The surface that the binder covers on its target, a cupin domain-containing protein from Falsiroseomonas, consists of a set of β-strands and a long neighbouring loop. The strands supply most of the hydrophobic side chains, while the loop offers histidines, acidic residues and exposed backbone. The binder is a helical minibinder of 93 residues.

Target sequence: MDRTAFEAALPRAGFTESVGQDLPAGDTTPEHSHNFDARLLILSGSLILESGGTRRSYGPGEVFEVPRDTPHAEIAGATGVSYIAGRRR

Starting binder sequence: NRVSREHRRLLRHFEAMADSLLRRLQHMYEQAREEVERKGYATEEDEEELEYLEENMRRTRSLLRRARRERDERRLRRLMERLIEIWDEFIPG

Predicted structure:
């Protein structure tokens, strides 16, 4: 998905905040959850999402969601990752 | 003299989250400092951002010190809630 189209669609879906993030190669988060829904677009690199015993890898142009109160961890790929995260409270 | 297994598990998780958050805040701080150096001056907004990041690093370190000394699981959970408030601001995914 194109970044402009992604950001333009966020308000209609109720995502009122968005922020960009860069993770260096191999950086991780521990398992955590949020009290908001997150929708992410990968801009460059890759991100591995661990949730519910499953690992899924996302690359540039791919979009995914993490519903609120869903435990997950993020692992930046070998070249890092850049993404835009939309947040819906 | 020792806390419960559940308390120790919660503390280890607290430590992992605080460490990850501090790495992220430090990275953001370094990026903001680098931009000021590149342009050769700091605006009031730049100074406010740098101070805000430093303040949140101090808050995170303080919470971590308190968590490490805490022996009551309920109070540790409340400290975790405070950490999560900071976490959600700076860890968007």
């Amino acid at each position: 998905m194109d970044r402009t189209a992604f950001e333009a669609a966020l308000p209609r879906a109720g995502f009122t905040e968005s922020v960009g993030q860069d993770l260096p190669a191999g950086d991780t988060t521990p398992e955590h959850s949020h009290n908001f829904d997150a929708r992410l677009l990968i801009l460059s690199g890759s991100l591995i999402l661990e949730s519910g015993g499953t690992r899924r890898s996302y690359g540039p142009g791919e979009v995914f969601e993490v519903p609120r109160d869903t435990p997950h961890a993020e692992i930046a790929g070998a070249t890092g990752v850049s993404y835009i995260a939309g947040r819906r409270r | 003299n020792r806390v419960s297994r559940e308390h120790r598990r919660l503390l280890r998780h607290f430590e992992a989250m605080a460490d990850s958050l501090l790495r992220r805040l430090q990275h953001m701080y370094e990026q903001a400092r680098e931009e000021v150096e590149r342009k050769g001056y700091a605006t009031e907004e730049d100074e406010e951002e740098l101070e805000y990041l430093e303040e949140n690093m101090r808050r995170t370190r303080s919470l971590l010190r308190r968590a490490r000394r805490e022996r009551d699981e309920r109070r540790l959970r409340r400290l975790m809630e405070r950490l999560i408030e900071i976490w959600d601001e700076f860890i968007p995914g």

At the outset, helix 1 of the binder lies along the target loop from D27 to E31, while the end of helix 3 and the C-terminal tail reach the target's strands and its histidines H32, H34 and H72. The structures and binding effects described here, however plausible, are computed rather than measured. Each design is built on the best design so far and compared with it.

The first design is R24Y+D88E+I91L+G93A. Binder R24 forms a salt bridge with target D27, D88 hydrogen-bonds to target H34, I91 only grazes the target loop, and the G93 backbone bonds to the target histidines. For binding to the target, the combination is predicted to be harmful. Y24 bonds to target Q21 but gives up the salt bridge, and although A93 reaches target L40, neither it nor E88 bonds to H34. These polar losses probably outweigh the gains, and the starting design is kept.

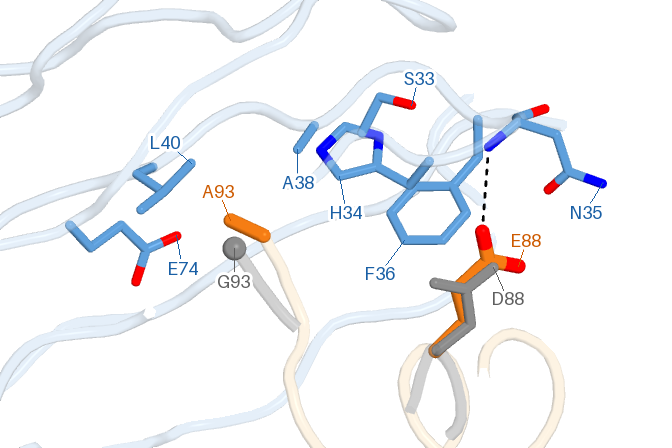
G93A and D88E near target H34, F36, L40 and E74, with old side chains in gray, new ones in orange and target residues in blue. In every panel, a dashed line is a polar contact in that particular model; the text goes by what most predictions agree on, which may be fewer bonds.

A16F+M17L+Q31Y+D88S replaces binder A16 and M17, which rest on target P30, Q31, which brushes target D22, and D88, beside target H34 and F36. The variant's predicted affinity decreases sharply. The binder can no longer be placed reliably on the target, so the cause is uncertain, though phenylalanine may be too large for the space next to P30.

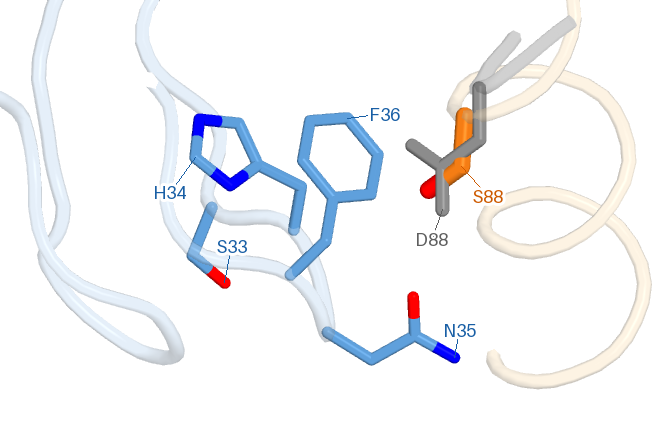
D88S beside target S33, H34, N35 and F36.

A16G+R24E removes the binder methyl group that meets target P30 and reverses the charge facing target D27. Once the pair is introduced, the modelled interaction weakens greatly. No dependable bound structure emerges. Glutamate would be expected to repel D27, and glycine may both lose packing and loosen the helix.

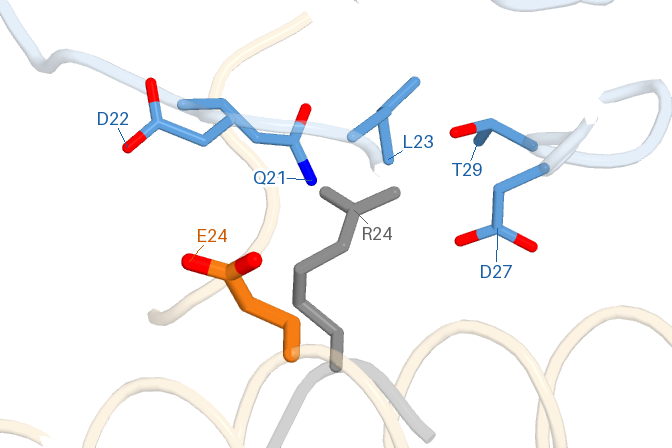
R24E among target Q21, L23, D27 and T29.

In H13Y+P92N, the outgoing histidine bonds to the backbone of target E31, and the proline sits against target V19, Q21, Y83 and A85. The pair is predicted to benefit binding and is carried forward. Y13 keeps the bond to E31. N92 loses Y83 but adds hydrogen bonds to target Q21 and R87, while binder M17 now reaches target H32 and the G93 backbone bonds to target E74. Unlike proline, asparagine can donate hydrogen bonds from both backbone and side chain, which plausibly helps, although its share cannot be separated from that of Y13.

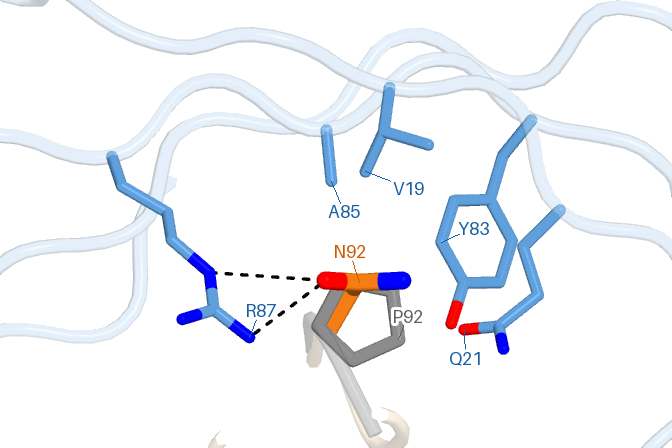
P92N against target V19, Q21, Y83, A85 and R87.

R23E+F90G alters binder R23, which pairs with target D27 and bonds to the backbone of target T28, and F90, whose backbone bonds to target Q21. Computed affinity falls steeply, and the position of the binder becomes uncertain. Repulsion from D27 is a likely contributor, and glycine may also fray the end of helix 3.

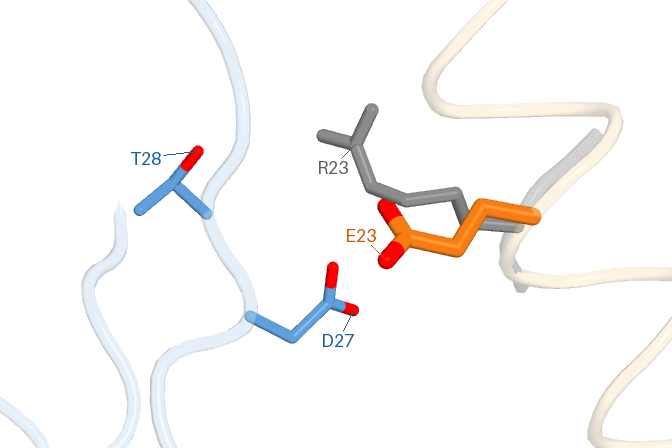
R23E near target D27 and T28, with the variant laid onto the earlier design's pose.

S20G+D88N changes binder S20, which bonds to the backbone of target T28, and D88, whose own backbone bonds to target R87. With these substitutions, the predicted interaction becomes much weaker. G20 makes no lasting contact, whereas N88 keeps the backbone bond and lies against target H34. A more flexible helix 1, or the loss of a negative charge near R87, could be responsible.

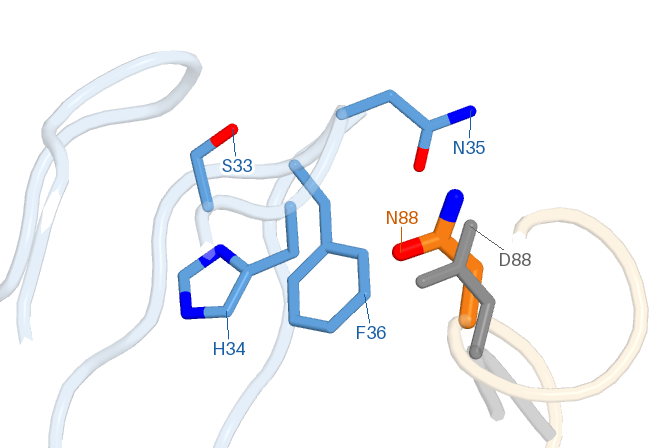
D88N next to target S33, H34, N35 and F36.

R24E+M28I replaces binder R24, which engages target Q21, L23 and D27, and M28, which only skims Q21. The modelled effect on binding is severely harmful, and no well-defined complex results. Both designs containing E24 fare similarly, consistent with an acid being unwelcome beside D27, though neither tests it alone.

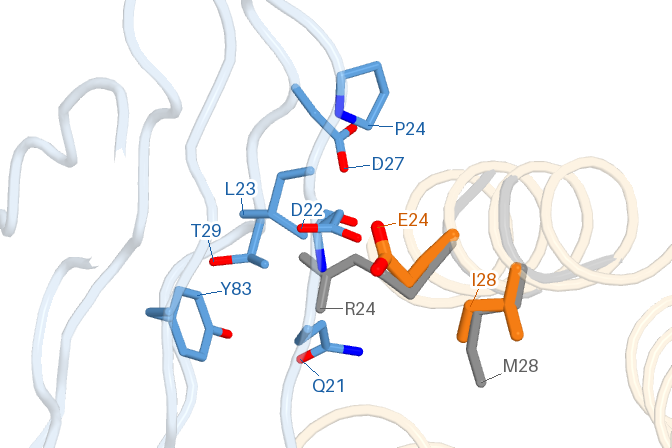
R24E and M28I near target Q21, L23 and D27, with the variant superimposed on the earlier design's pose.

A16Q+R23P+D88E affects the binder's contacts with target P30, with D27 and T28, and with R87, respectively. The variant's expected affinity decreases greatly. Its contacts cannot be assigned with confidence, but proline cannot replace the salt bridge and is likely to distort the middle of helix 1.

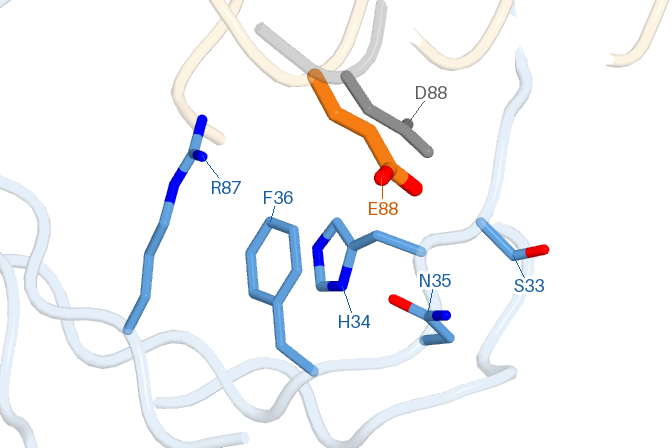
D88E near target H34, F36 and R87.

W87Q+F90Y+I91V+N92L reworks the binder's C-terminal region. W87 covers target T29, P30 and H32, and F90, I91 and N92 between them hydrogen-bond to target Q21 and R87. Once the set is introduced, the computed interaction weakens markedly. Y90 and V91 keep their backbone bonds, but Q87 retains only a glancing contact with T29, and L92 fits against the strands without hydrogen bonds. Binder R24 also trades target Q21 and D27 bonds for one to T29. Losing the broad indole surface together with these polar links probably explains the decline.

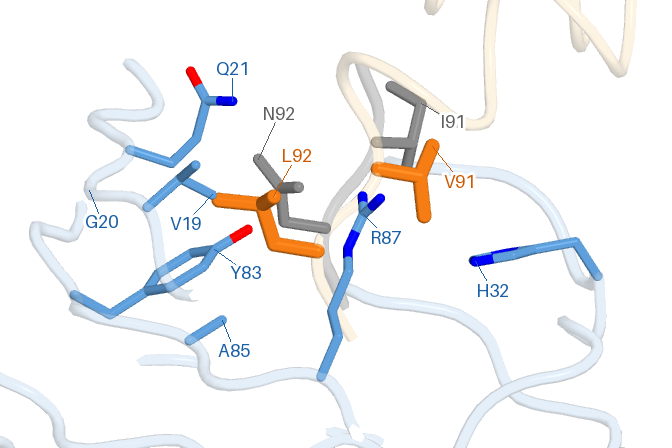
N92L and I91V among target V19, Q21, H32, Y83 and R87.

S20A+I84K+N92I+G93V removes the binder hydroxyl bonded to target T28 and the amide bonded to target Q21 and R87. It also replaces I84, which has no stable contact, and G93, which binds through its backbone alone. For binding, the combination is predicted to be beneficial, and it becomes the best design so far. V93 bonds to the target histidines through its backbone and sets its side chain against target L40, E74 and Y83. K84 bonds to the backbone of target S33, I92 meets target V19, A85 and R87, and A20 lightly touches the loop. Binder H27 and I91 gain bonds to target D22 and H34, respectively. The added packing and new bonds appear to more than repay those surrendered.

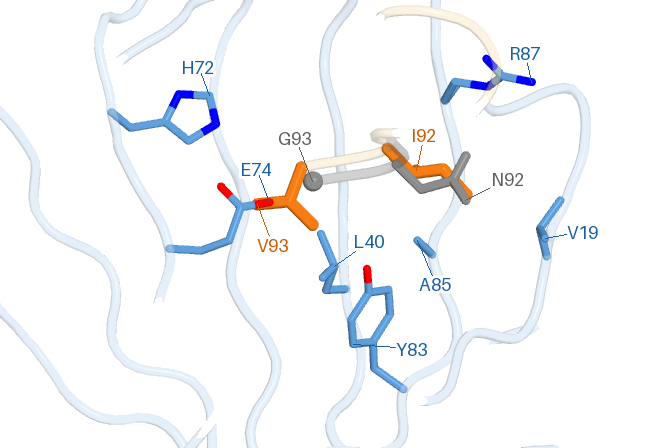
N92I and G93V with target V19, L40, H72, E74, Y83 and A85.

In H27F+R68Q, binder H27 bonds to the backbone of target D22 and touches target P24, while R68 on helix 2 has no regular partner on the target. Predicted affinity is essentially maintained, and the pair is not adopted. F27 lies across target D22, L23 and P24, binder I92 gains target Y83, and Q68 stays out of contact. Broader packing may roughly offset the lost hydrogen bond.

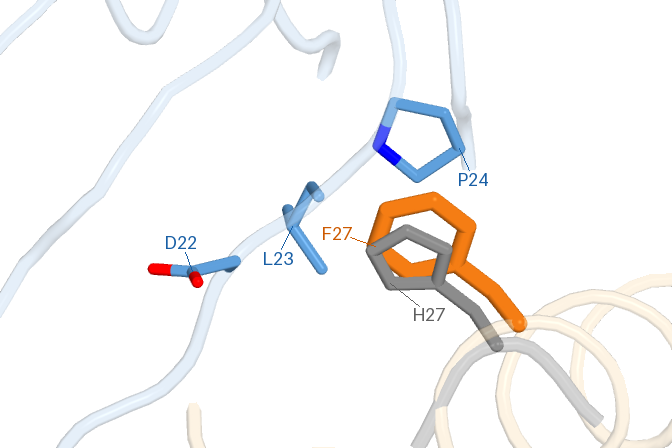
H27F beside target D22, L23 and P24.

K84E+D88Y changes the binder lysine bonded to target S33 and the aspartate bonded to target H34. With both in place, the modelled interaction weakens substantially. E84 loses contact, and Y88 bonds to the S33 backbone but merely leans on H34 and F36. Bonds from binder R24, H27 and I91 to target E74, D22 and H34 also disappear, suggesting that the bulkier ring or the reversed charge disturbs the wider interface.

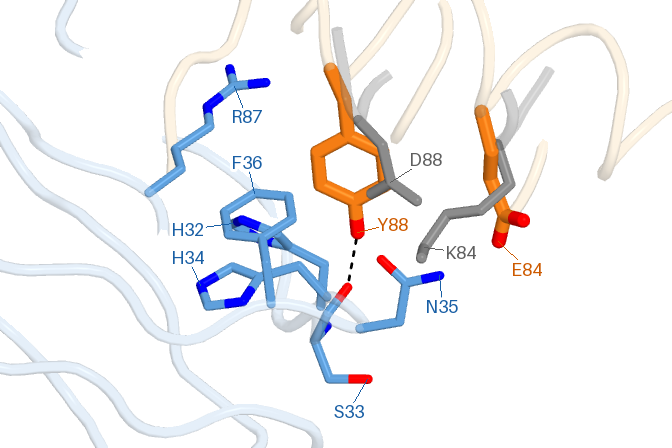
D88Y and K84E along target H32, S33, H34 and F36.

H27F+I91V+I92N replaces binder H27, at target D22 and P24, I91, whose backbone bonds to target H34, and I92, on target V19, A85 and R87. The set is predicted to benefit binding and is retained. F27 again spans target D22 to P24, V91 rests against H34, and N92 restores hydrogen bonds to target Q21 and R87. In addition, binder V93 reaches target L47, M17 regains target H32 and the E89 backbone bonds to R87, although W87 leaves target P30. Since H27F is about neutral alongside R68Q, the tail substitutions are the likelier source of the gain.

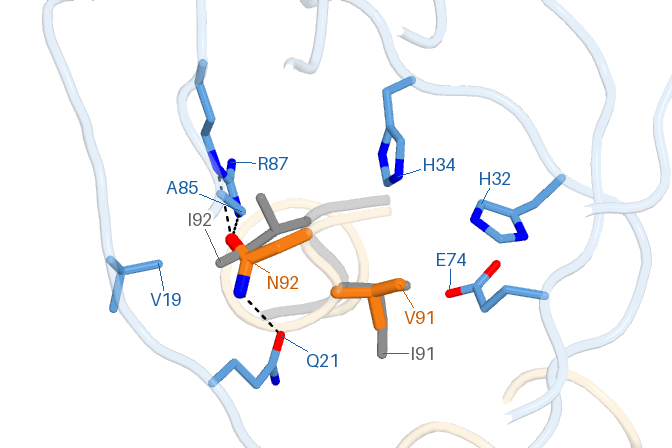
I92N and I91V among target Q21, H32, H34, A85 and R87.

Y13L+R23Y+R24V+E89V replaces binder Y13, at target P30 and E31, both arginines paired with target D27, and E89, whose backbone bonds to target R87. The variant's computed affinity drops sharply, leaving no trustworthy bound arrangement. Helix 1 has probably lost much of its hold on the loop, since neither tyrosine nor valine can form a salt bridge.

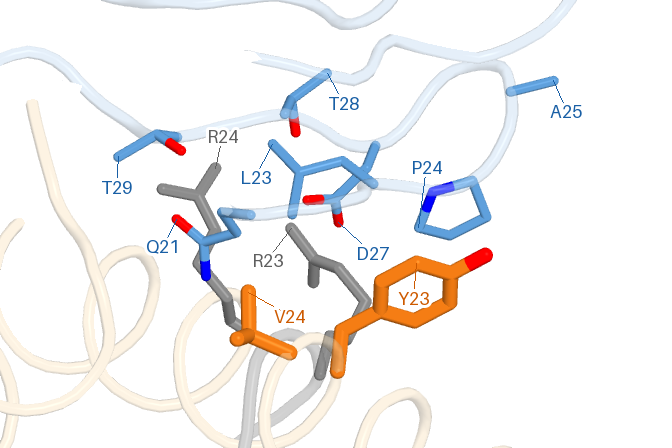
R24V and R23Y near target L23, D27, T28 and T29.

E54A+S62D+R69A lies entirely on binder helix 2, at positions without persistent target contacts. Once it is introduced, the predicted interaction persists almost unaltered, and the substitutions are not kept. The new residues are likewise out of contact, which presumably explains why their charges matter so little.

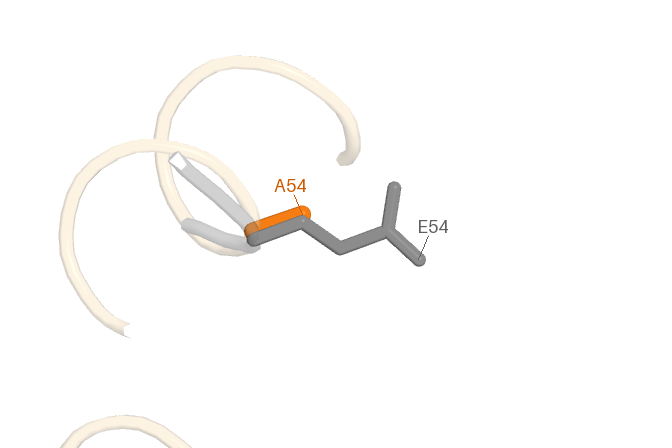
E54A, with no target residue close enough to be drawn.

R24H+E89Q+V93R changes binder R24, which bridges to target D27 and E74, E89, next to target R87, and V93, lodged among target L40, L47, E74 and Y83. The predicted effect on binding is strongly harmful, and the binding mode is unresolved. Arginine is probably too long and polar for the valine's site, and a short, mostly neutral histidine is unlikely to sustain the salt bridges.

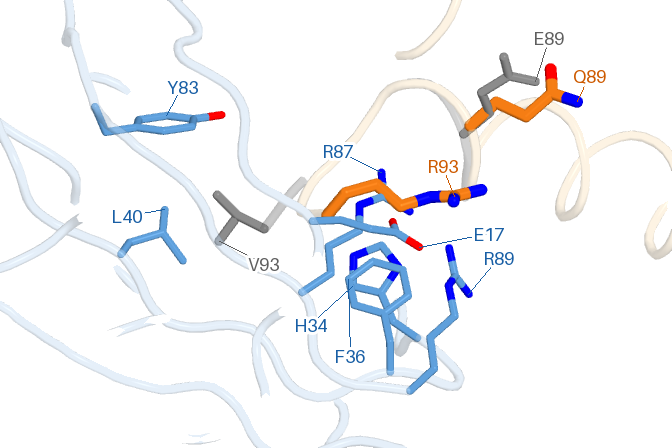
V93R and E89Q near target H34, L40, Y83 and R87, with the variant laid onto the earlier design's pose.

The best design overall is therefore the one produced by H27F+I91V+I92N. It differs from the start by H13Y+S20A+H27F+I84K+I91V+P92N+G93V, is predicted to bind far better, and has a confidently modelled interface.

Final binder sequence: NRVSREHRRLLRYFEAMADALLRRLQFMYEQAREEVERKGYATEEDEEELEYLEENMRRTRSLLRRARRERDERRLRRLMERLKEIWDEFVNV

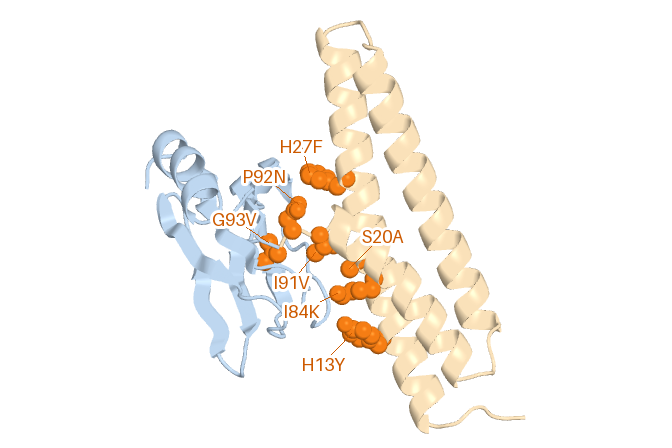
The final complex, with the target in pale blue, the binder in pale orange and side chains that differ from the start as orange spheres.

Taken together, the predictions favor a binder that holds this target with both helix 1 and its C-terminal region, although each preference is inferred from substitutions made in combination. On helix 1, they favor arginines at 23 and 24 facing target D27, alanine at 16 and methionine at 17 against target P30, a ring that can hydrogen-bond to the target E31 backbone at 13, and an aromatic residue at 27 over target P24. On helix 3, they favor lysine at 84 for the target S33 backbone, tryptophan at 87 over target T29 and H32, and aspartate at 88 beside target H34. The tail does best with a compact hydrophobic residue at 91, asparagine at 92 for target Q21 and R87 (isoleucine is also accommodated), and valine at 93, with its backbone available to the target histidines. The changes to avoid are those recurring in designs predicted to bind less well: replacing either arginine, altering A16 or D88, and putting glycine or proline into the contacting helices. Loss of W87, an acid at 84 and a long charged side chain at 93 are also suspect, whereas the helix 2 positions tested appear to matter little.